The target was the mitochondrial inner membrane protease subunit from Protostomia.

Target sequence: MTLFRNILSRCLRLSGFVIQSAAAAYCVIEFCGDLVICSGPSMEPTIQSFDILISDHISVHTNGIRRGDIVTAKNPINPKQYICKRVVAVHGDQLISGSLVLKIPKGHVWLEGDNKDNSVDSRSYGPVPLGLIRGRALCRIYPYHRATFFRNESKPYAQ

Starting minibinder: DELFLRIFAALYRPAKEAERFYRRDARYVELTPNPTVRELARRAYRERIRKAEIAQVVFALFILYLQ

Backbone model:
């Protein structure tokens, strides 16, 4: 009985450690970043279909999304899908859309695909709240011969 | 073990700051012009706040378990 109780106690402690470690690992992955497989032509030539990207979730949680960043977000038209677009404008920016001058509301970004003639983006559904942004694309890791880091070509405005 | 303790302690504070950010920023969702996007965003902010709260609890419990 004593040996059986000792073995059972160790199994219960190990099970608790495994469960807590798995929960902690899940939260770290969900909070920090993931891999994204892109589909569709809207970001061509920057991102081709079936490119695999590393996405940074930390920038979203820290309000670090800047003009020129490539982001992944829930598709406003089909919420079960994610889209990949470029942040063209942020809070306080003004855009000309058709004959109207649009001011981007606080807490919103304006998303457009790099393949502007073949993209359904903010020109169709309007500014996107930051809550829909899942992550910032850092780099493409597949295909290996086109692996690269995505440059934000906007200059920092403070220097 | 001490390395892991420091790592998870360092993650707790950013998770709390993320919760505060999303609670504050969720108030701007009413500025969204498209009503479909606005409703989707309300649900998304609620989910992000909940995930940040869960992460805080998980990190805190794991820190206590490692001690």
């Amino acid at each position: 009985m004593t040996l059986f109780r000792n073995i059972l106690s160790r199994c219960l402690r190990l099970s608790g450690f495994v469960i807590q470690s798995a929960a902690a690992a899940y939260c770290v992955i969900e909070f920090c970043g993931d891999l994204v497989i892109c589909s569709g032509p809207s970001m061509e030539p920057t991102i081709q279909s079936f490119d695999i990207l590393i996405s940074d979730h930390i920038s979203v949680h820290t309000n670090g999304i800047r003009r020129g960043d490539i982001v992944t977000a829930k598709n406003p038209i089909n919420p079960k899908q994610y889209i990949c677009k470029r942040v063209v404008a942020v809070h306080g920016d003004q855009l000309i859309s058709g004959s109207l001058v649009l001011k981007i509301p606080k807490g919103h970004v304006w998303l457009e695909g790099d393949n502007k003639d073949n993209s359904v983006d903010s020109r169709s559904y309007g500014p996107v709240p930051l809550g829909l942004i899942r992550g910032r694309a850092l780099c493409r890791i597949y295909p290996y011969h086109r692996a690269t880091f995505f440059r934000n070509e906007s200059k920092p405005y403070a220097q | 073990d001490e390395l892991f303790l420091r790592i998870f302690a360092a993650l707790y504070r950013p998770a709390k700051e993320a919760e505060r950010f999303y609670r504050r920023d969720a108030r701007y969702v009413e500025l969204t012009p498209n009503p479909t996007v606005r409703e989707l965003a309300r649900r998304a902010y609620r989910e992000r706040i909940r995930k940040a709260e869960i992460a805080q609890v998980v990190f805190a419990l794991f820190i206590l378990y490692l001690q």

All structures and binding outcomes here were estimated computationally, and none was measured.

The candidate bearing p.Thr32Leu was predicted to engage the target less tightly than the parent sequence, at this point the starting design. Thr32, in the loop between the binder's helices, had hydrogen-bonded to target His108. Leucine still touched His108 and Pro129 but had no hydroxyl to offer, and the binder's neighbouring residues lost contacts too, suggesting that threonine positioned the loop.

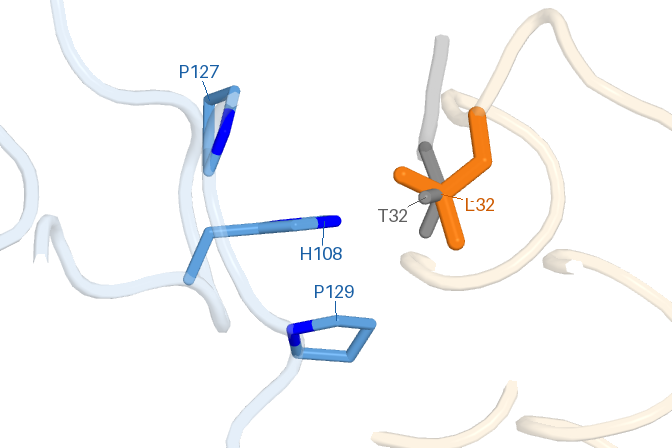
Close-up of p.Thr32Leu, with the old side chain gray, the new one orange, and target His108, Pro127 and Pro129 blue. These views use one predicted model apiece and draw its polar contacts as dashes; some don't hold up in repeat predictions, and the text doesn't count them.

For predicted binding, p.Ala55His was neutral. This second-helix position traded contact with target Cys27 for a hydrogen bond to Glu30 and contact with Phe31. Packing lost elsewhere may have offset the gain, and the edit was not kept.

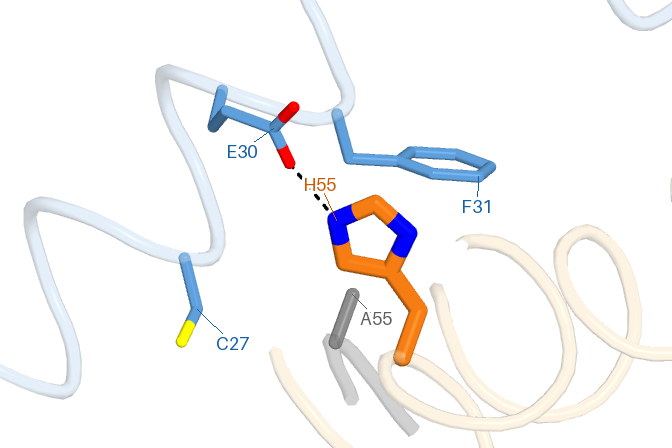
The p.Ala55His edit beside target Cys27, Glu30 and Phe31.

The computed estimate was that p.Leu11Glu + p.Phe59Trp + p.Tyr65Asn left binding about unchanged, so the parent sequence stayed. Tryptophan preserved an aromatic surface against the target helix, touching Ala24 and Cys27 instead of Cys27 and Val28. Binder Glu11 and Asn65 found no lasting partners, but Leu11 had only grazed the target anyway.

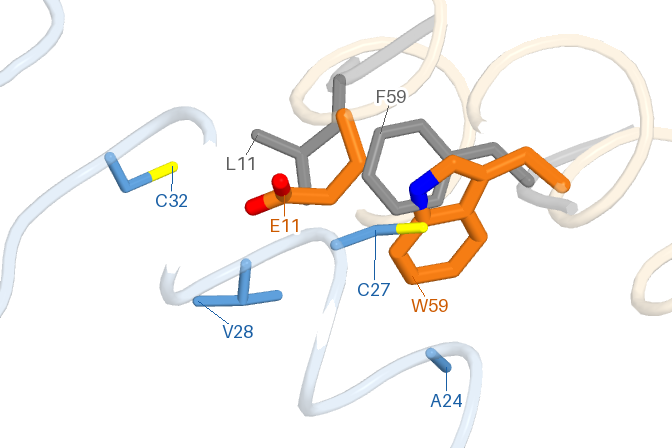
The p.Phe59Trp and p.Leu11Glu edits with target Ala24, Cys27, Val28 and Cys32.

The p.Tyr65Gln candidate was modelled to bind about as tightly as the parent sequence and was set aside. Near the binder's C-terminus, tyrosine had hydrogen-bonded to the backbone of target Arg13 and rested against Phe17 and Gln20. Glutamine simply hydrogen-bonded to Gln20, so the ring appeared dispensable.

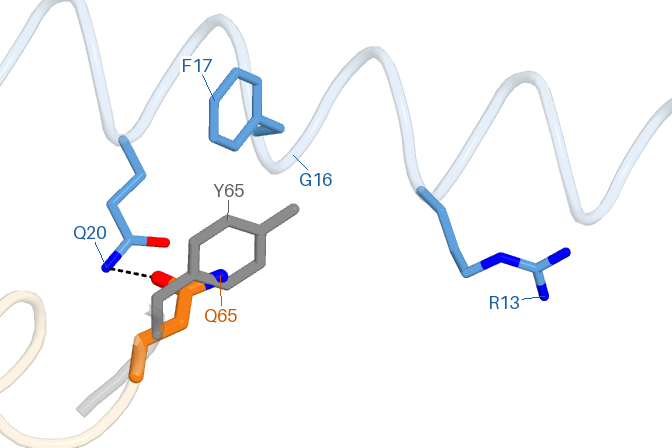
The p.Tyr65Gln edit near target Arg13, Gly16, Phe17 and Gln20.

The expected effect of p.Tyr28Leu + p.Ala41Val + p.Tyr65Phe was much weaker binding. In the first helix, Leu28 reached target Lys106 but not Gly107, both of which tyrosine had covered. In the second, Val41 put a branched side chain against target Pro129 and Leu132, while Phe65 disengaged. Since position 65 had tolerated change, lost coverage at 28 or crowding at 41 seemed the likelier cause.

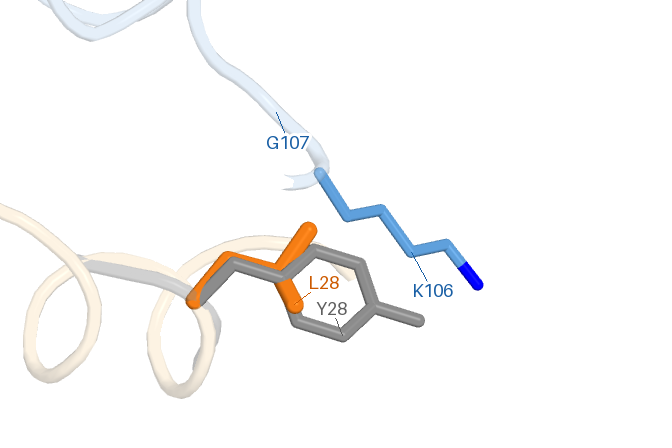
The p.Tyr28Leu edit with target Lys106 and Gly107.

Versus the parent sequence, p.Ala15Asp was predicted to be an equally good binder, and it was not adopted. Aspartate in the first helix touched target Phe31, as alanine had. Binder Tyr22 lost its hydrogen bond to target His61 while other contacts rearranged, with no evident net cost.

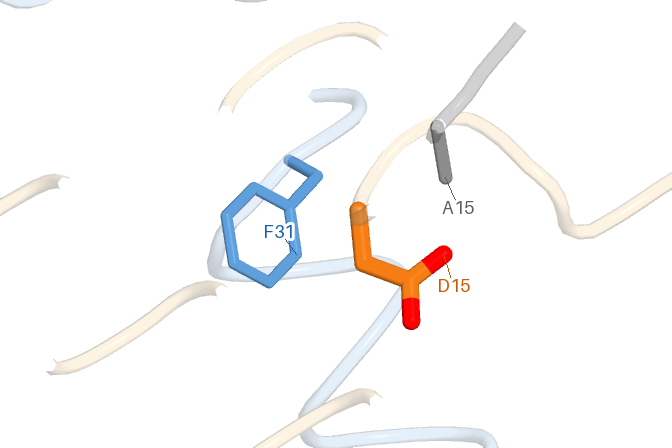
The p.Ala15Asp edit beside target Phe31.

The binder bearing p.Leu31Ser was computed to hold the target about as tightly as the parent sequence, which remained in place. Leucine, at the end of the first helix, had leaned on target Pro105, whereas serine only brushed Pro105 and His108. That hydrophobic contact apparently contributed little.

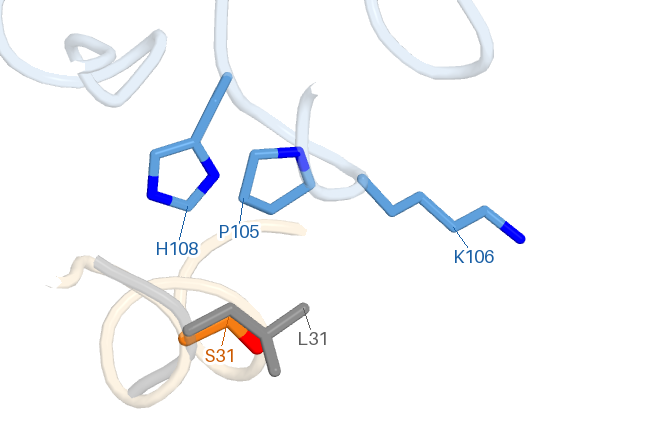
The p.Leu31Ser edit near target Pro105, Lys106 and His108.

For modelled binding, p.Leu40Asn + p.Ala44Tyr + p.Tyr65Trp was neutral and went no further. Binder Asn40 gave up target Leu132 but hydrogen-bonded to the backbone of Pro76 and Ile77, and the larger Tyr44 reached target Lys74 and Leu132. Meanwhile, binder Trp65 had no stable partner and Glu47 lost its salt bridge to target Lys74. Gains and losses may have cancelled.

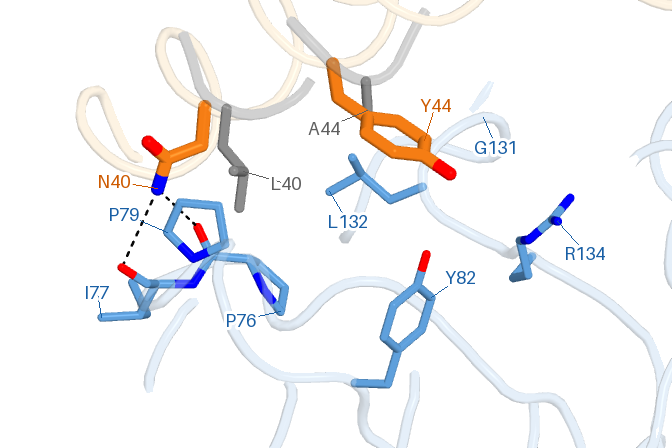
The p.Leu40Asn and p.Ala44Tyr edits among target Pro76, Ile77, Pro79, Tyr82, Gly131, Leu132 and Arg134.

The prediction was that p.Tyr28Phe + p.Phe62Ser + p.Tyr65Trp left binding essentially unchanged, and the parent sequence was retained. Binder Phe28 covered target Lys106 and Gly107 just as tyrosine had, suggesting that the ring mattered more than its hydroxyl. Ser62 and Trp65 only skimmed target Gln20, so the binder's C-terminal packing again looked expendable.

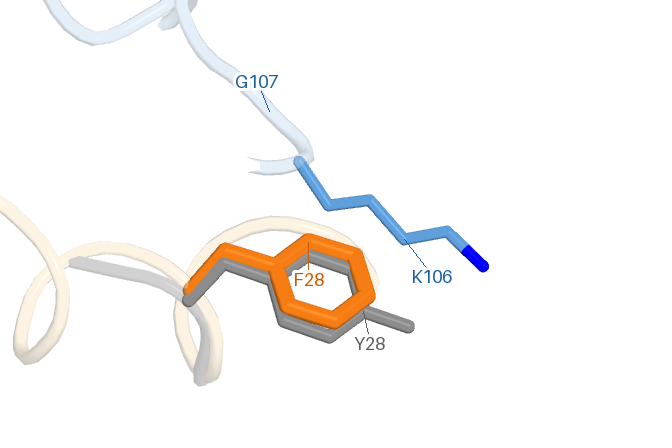
The p.Tyr28Phe edit with target Lys106 and Gly107.

The p.Tyr28Glu + p.Thr32His + p.Ala55Phe candidate was predicted to bind far less tightly than the parent sequence. Binder Glu28 lost target Gly107, and His32 exchanged target His108 and Pro129 for a hydrogen bond to the Pro127 backbone. Binder Phe55 met target Glu30 and Phe31, as the tolerated histidine had, which pointed toward the other two edits without separating them.

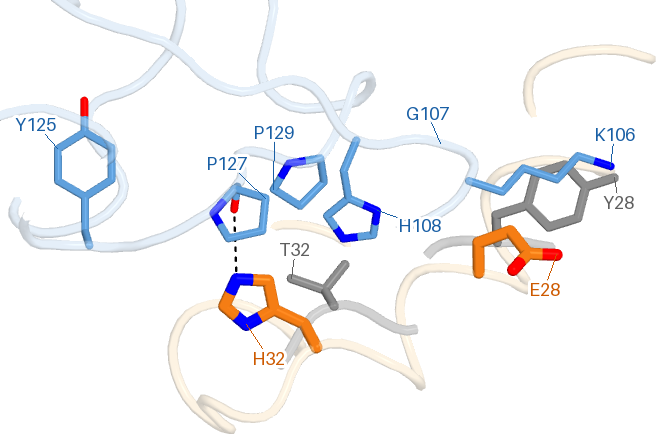
The p.Thr32His and p.Tyr28Glu edits with target Lys106, Gly107, His108, Tyr125, Pro127 and Pro129.

The computed effect of p.Ala41Trp was that binding became far weaker. Alanine had nestled against target Pro129 and Leu132, and with tryptophan the binder could not be placed reliably. There were thus no new contacts to interpret, but a space suited to a methyl group probably could not hold an indole ring.

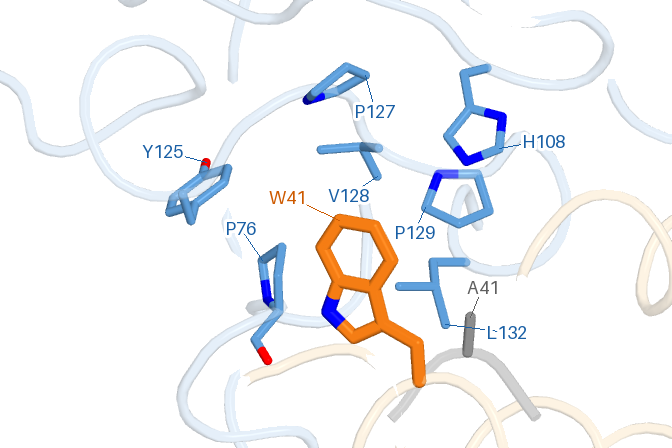
The p.Ala41Trp edit among target Pro76, His108, Tyr125, Pro127, Val128, Pro129 and Leu132.

Versus the parent sequence, p.Ala18Glu + p.Tyr28Gln + p.Leu31Met was expected to be a much weaker binder. Along the first helix, Glu18 still touched target Phe31 and His61, and Met31 still touched target Pro105. However, binder Gln28 lost target Gly107, and binder Tyr22 came away from His61 entirely. The missing ring or a carboxylate disturbing the His61 site could have been responsible.

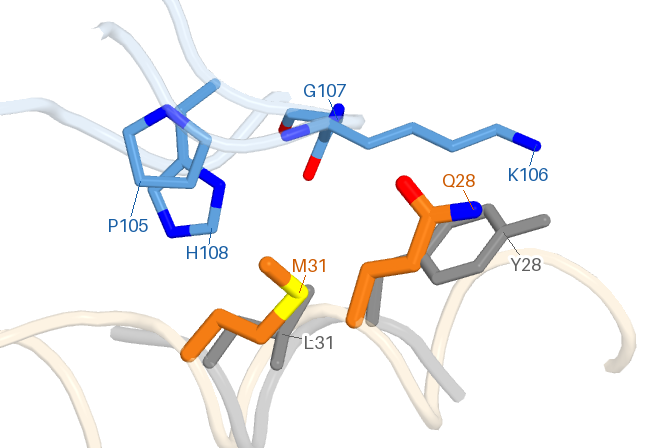
The p.Tyr28Gln and p.Leu31Met edits beside target Pro105, Lys106, Gly107 and His108.

The candidate bearing p.Val37Thr + p.Ala41Lys + p.Ala44Tyr was modelled to engage the target less tightly than the parent sequence. The binder shifted: its Thr37 and Lys41 left target Pro129 and hydrogen-bonded to the backbone of Ile77 and Pro76, respectively, while its Tyr44 met target Lys74 and Leu132. Several first-helix contacts were lost. Lysine may have been too long for alanine's place, although it was not tested alone.

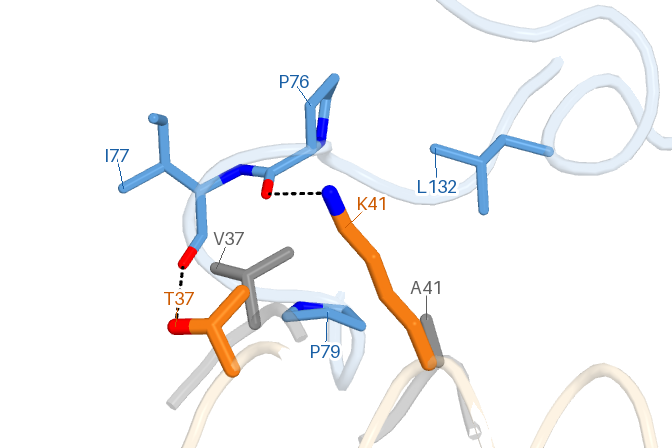
The p.Val37Thr and p.Ala41Lys edits, with the old binder laid onto the new pose, near target Pro76, Ile77, Pro79 and Leu132.

For predicted binding, p.Asp25Ser + p.Thr32Ile + p.Arg48Tyr was severely detrimental, and no trustworthy arrangement of the complex emerged. Binder Asp25 had been marginal, but Thr32 had hydrogen-bonded to target His108, and Arg48 to the backbone of target Gly131 and Ile133. Removing these polar anchors together was a plausible cause.

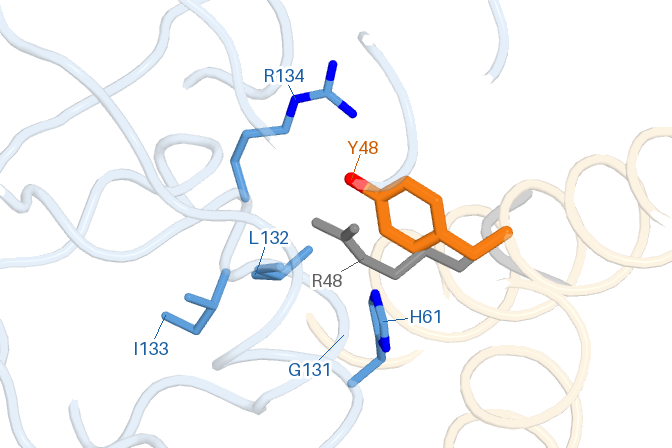
The p.Arg48Tyr edit with target His61, Gly131, Leu132, Ile133 and Arg134.

The estimate was that p.Ala44Thr strengthened predicted binding, and this candidate became the parent sequence. Alanine, in the second helix, had scarcely reached target Gly131 and Leu132. Threonine settled against Leu132 and Lys74 and hydrogen-bonded to the lysine. Tyrosine had touched the same residues without that bond, so a compact side chain with a well-placed hydroxyl seemed to suit the site. Farther away, binder Phe4 and Phe8 gained contact with target Gln20.

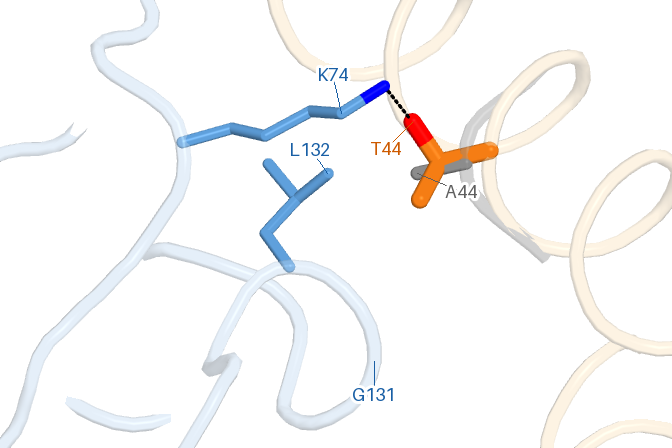
The p.Ala44Thr edit beside target Lys74, Gly131 and Leu132.

The p.Ile7Phe + p.Tyr28Gln + p.Ala52Trp candidate was computed to bind less tightly than the new parent sequence. Binder Phe7 spread over target Ala24 and Val28 as Leu11 lost them, and Trp52 reached target His61 as well as Phe31. Binder Gln28 kept target Lys106 and Gly107 this time, but lacked the hydrogen bond to Lys106 that tyrosine made in this parent. No single edit could be blamed.

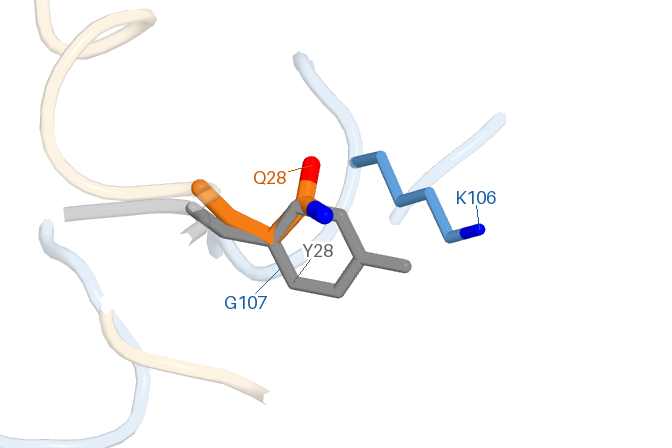
The p.Tyr28Gln edit with target Lys106 and Gly107.

The expected effect of p.Pro14Arg + p.Asp25Glu + p.Leu31Glu was stronger binding, and all three first-helix edits entered the parent sequence. Arg14 touched target Ile58 where proline had touched Cys32, the longer Glu25 reached target Leu130, and Glu31 stayed against target Pro105. Replacing proline may also have steadied the helix, but these modest contact changes did not reveal which edit helped.

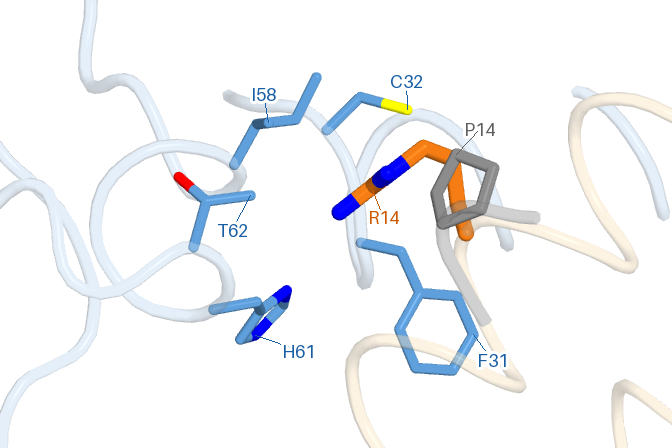
The p.Pro14Arg edit among target Phe31, Cys32, Ile58, His61 and Thr62.

Versus that parent sequence, p.Phe8Trp + p.Glu31Leu + p.Val37Leu was predicted to be an equally good binder and was not kept. Binder Trp8 added a hydrogen bond to target Gln20, Leu31 retained target Pro105, and Leu37 extended beyond target Pro129 to Pro76, Tyr125 and Val128. Contacts lost by binder Leu11 and Phe21 perhaps balanced these additions.

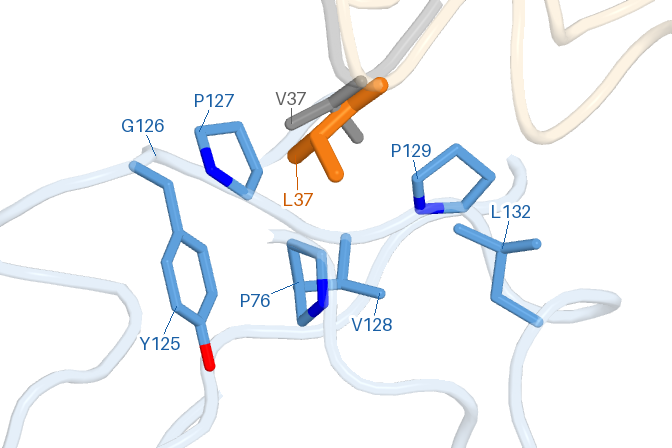
The p.Val37Leu edit with target Pro76, Tyr125 through Pro129, and Leu132.

The best design overall carried p.Pro14Arg + p.Asp25Glu + p.Leu31Glu + p.Ala44Thr. It was predicted to bind far better than the starting design, with a confidently modelled interface.

Final sequence: DELFLRIFAALYRRAKEAERFYRREARYVEETPNPTVRELARRTYRERIRKAEIAQVVFALFILYLQ

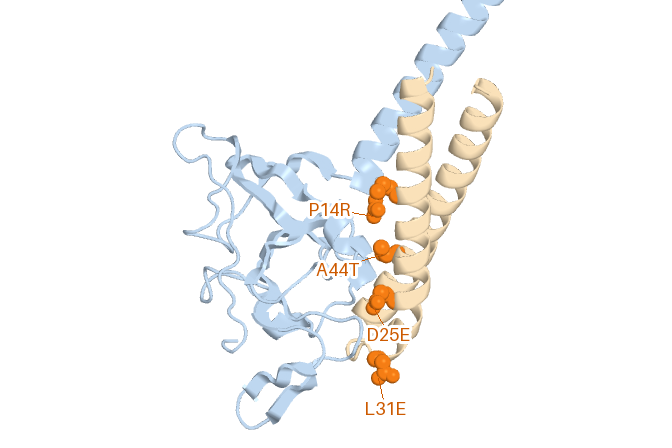
The whole final complex, with the target pale blue, the binder pale orange, and side chains that differ from the start as orange spheres.

The predictions favored a binder fitted closely to target His108 and the stretch from Pro129 to Ile133. On the binder, the clearest preferences were threonine at 32 to hydrogen-bond with His108, a small alanine at 41 against Pro129 and Leu132, and threonine at 44 to engage target Lys74. Combined edits gave less direct support for an aromatic ring at 28 over target Lys106 and Gly107, for Arg48 bonding to the target backbone, and for Arg14, Glu25 and Glu31 as a group.

Mostly hydrophobic binder side chains covered the target helix from Phe17 to Phe31, though binder positions 15, 55, 62 and 65 accepted polar replacements, and extra bulk there brought no predicted gain. Above all, the predictions favored avoiding a larger residue at 41, the loss of the hydroxyl at 32 and, more tentatively, a non-aromatic residue at 28.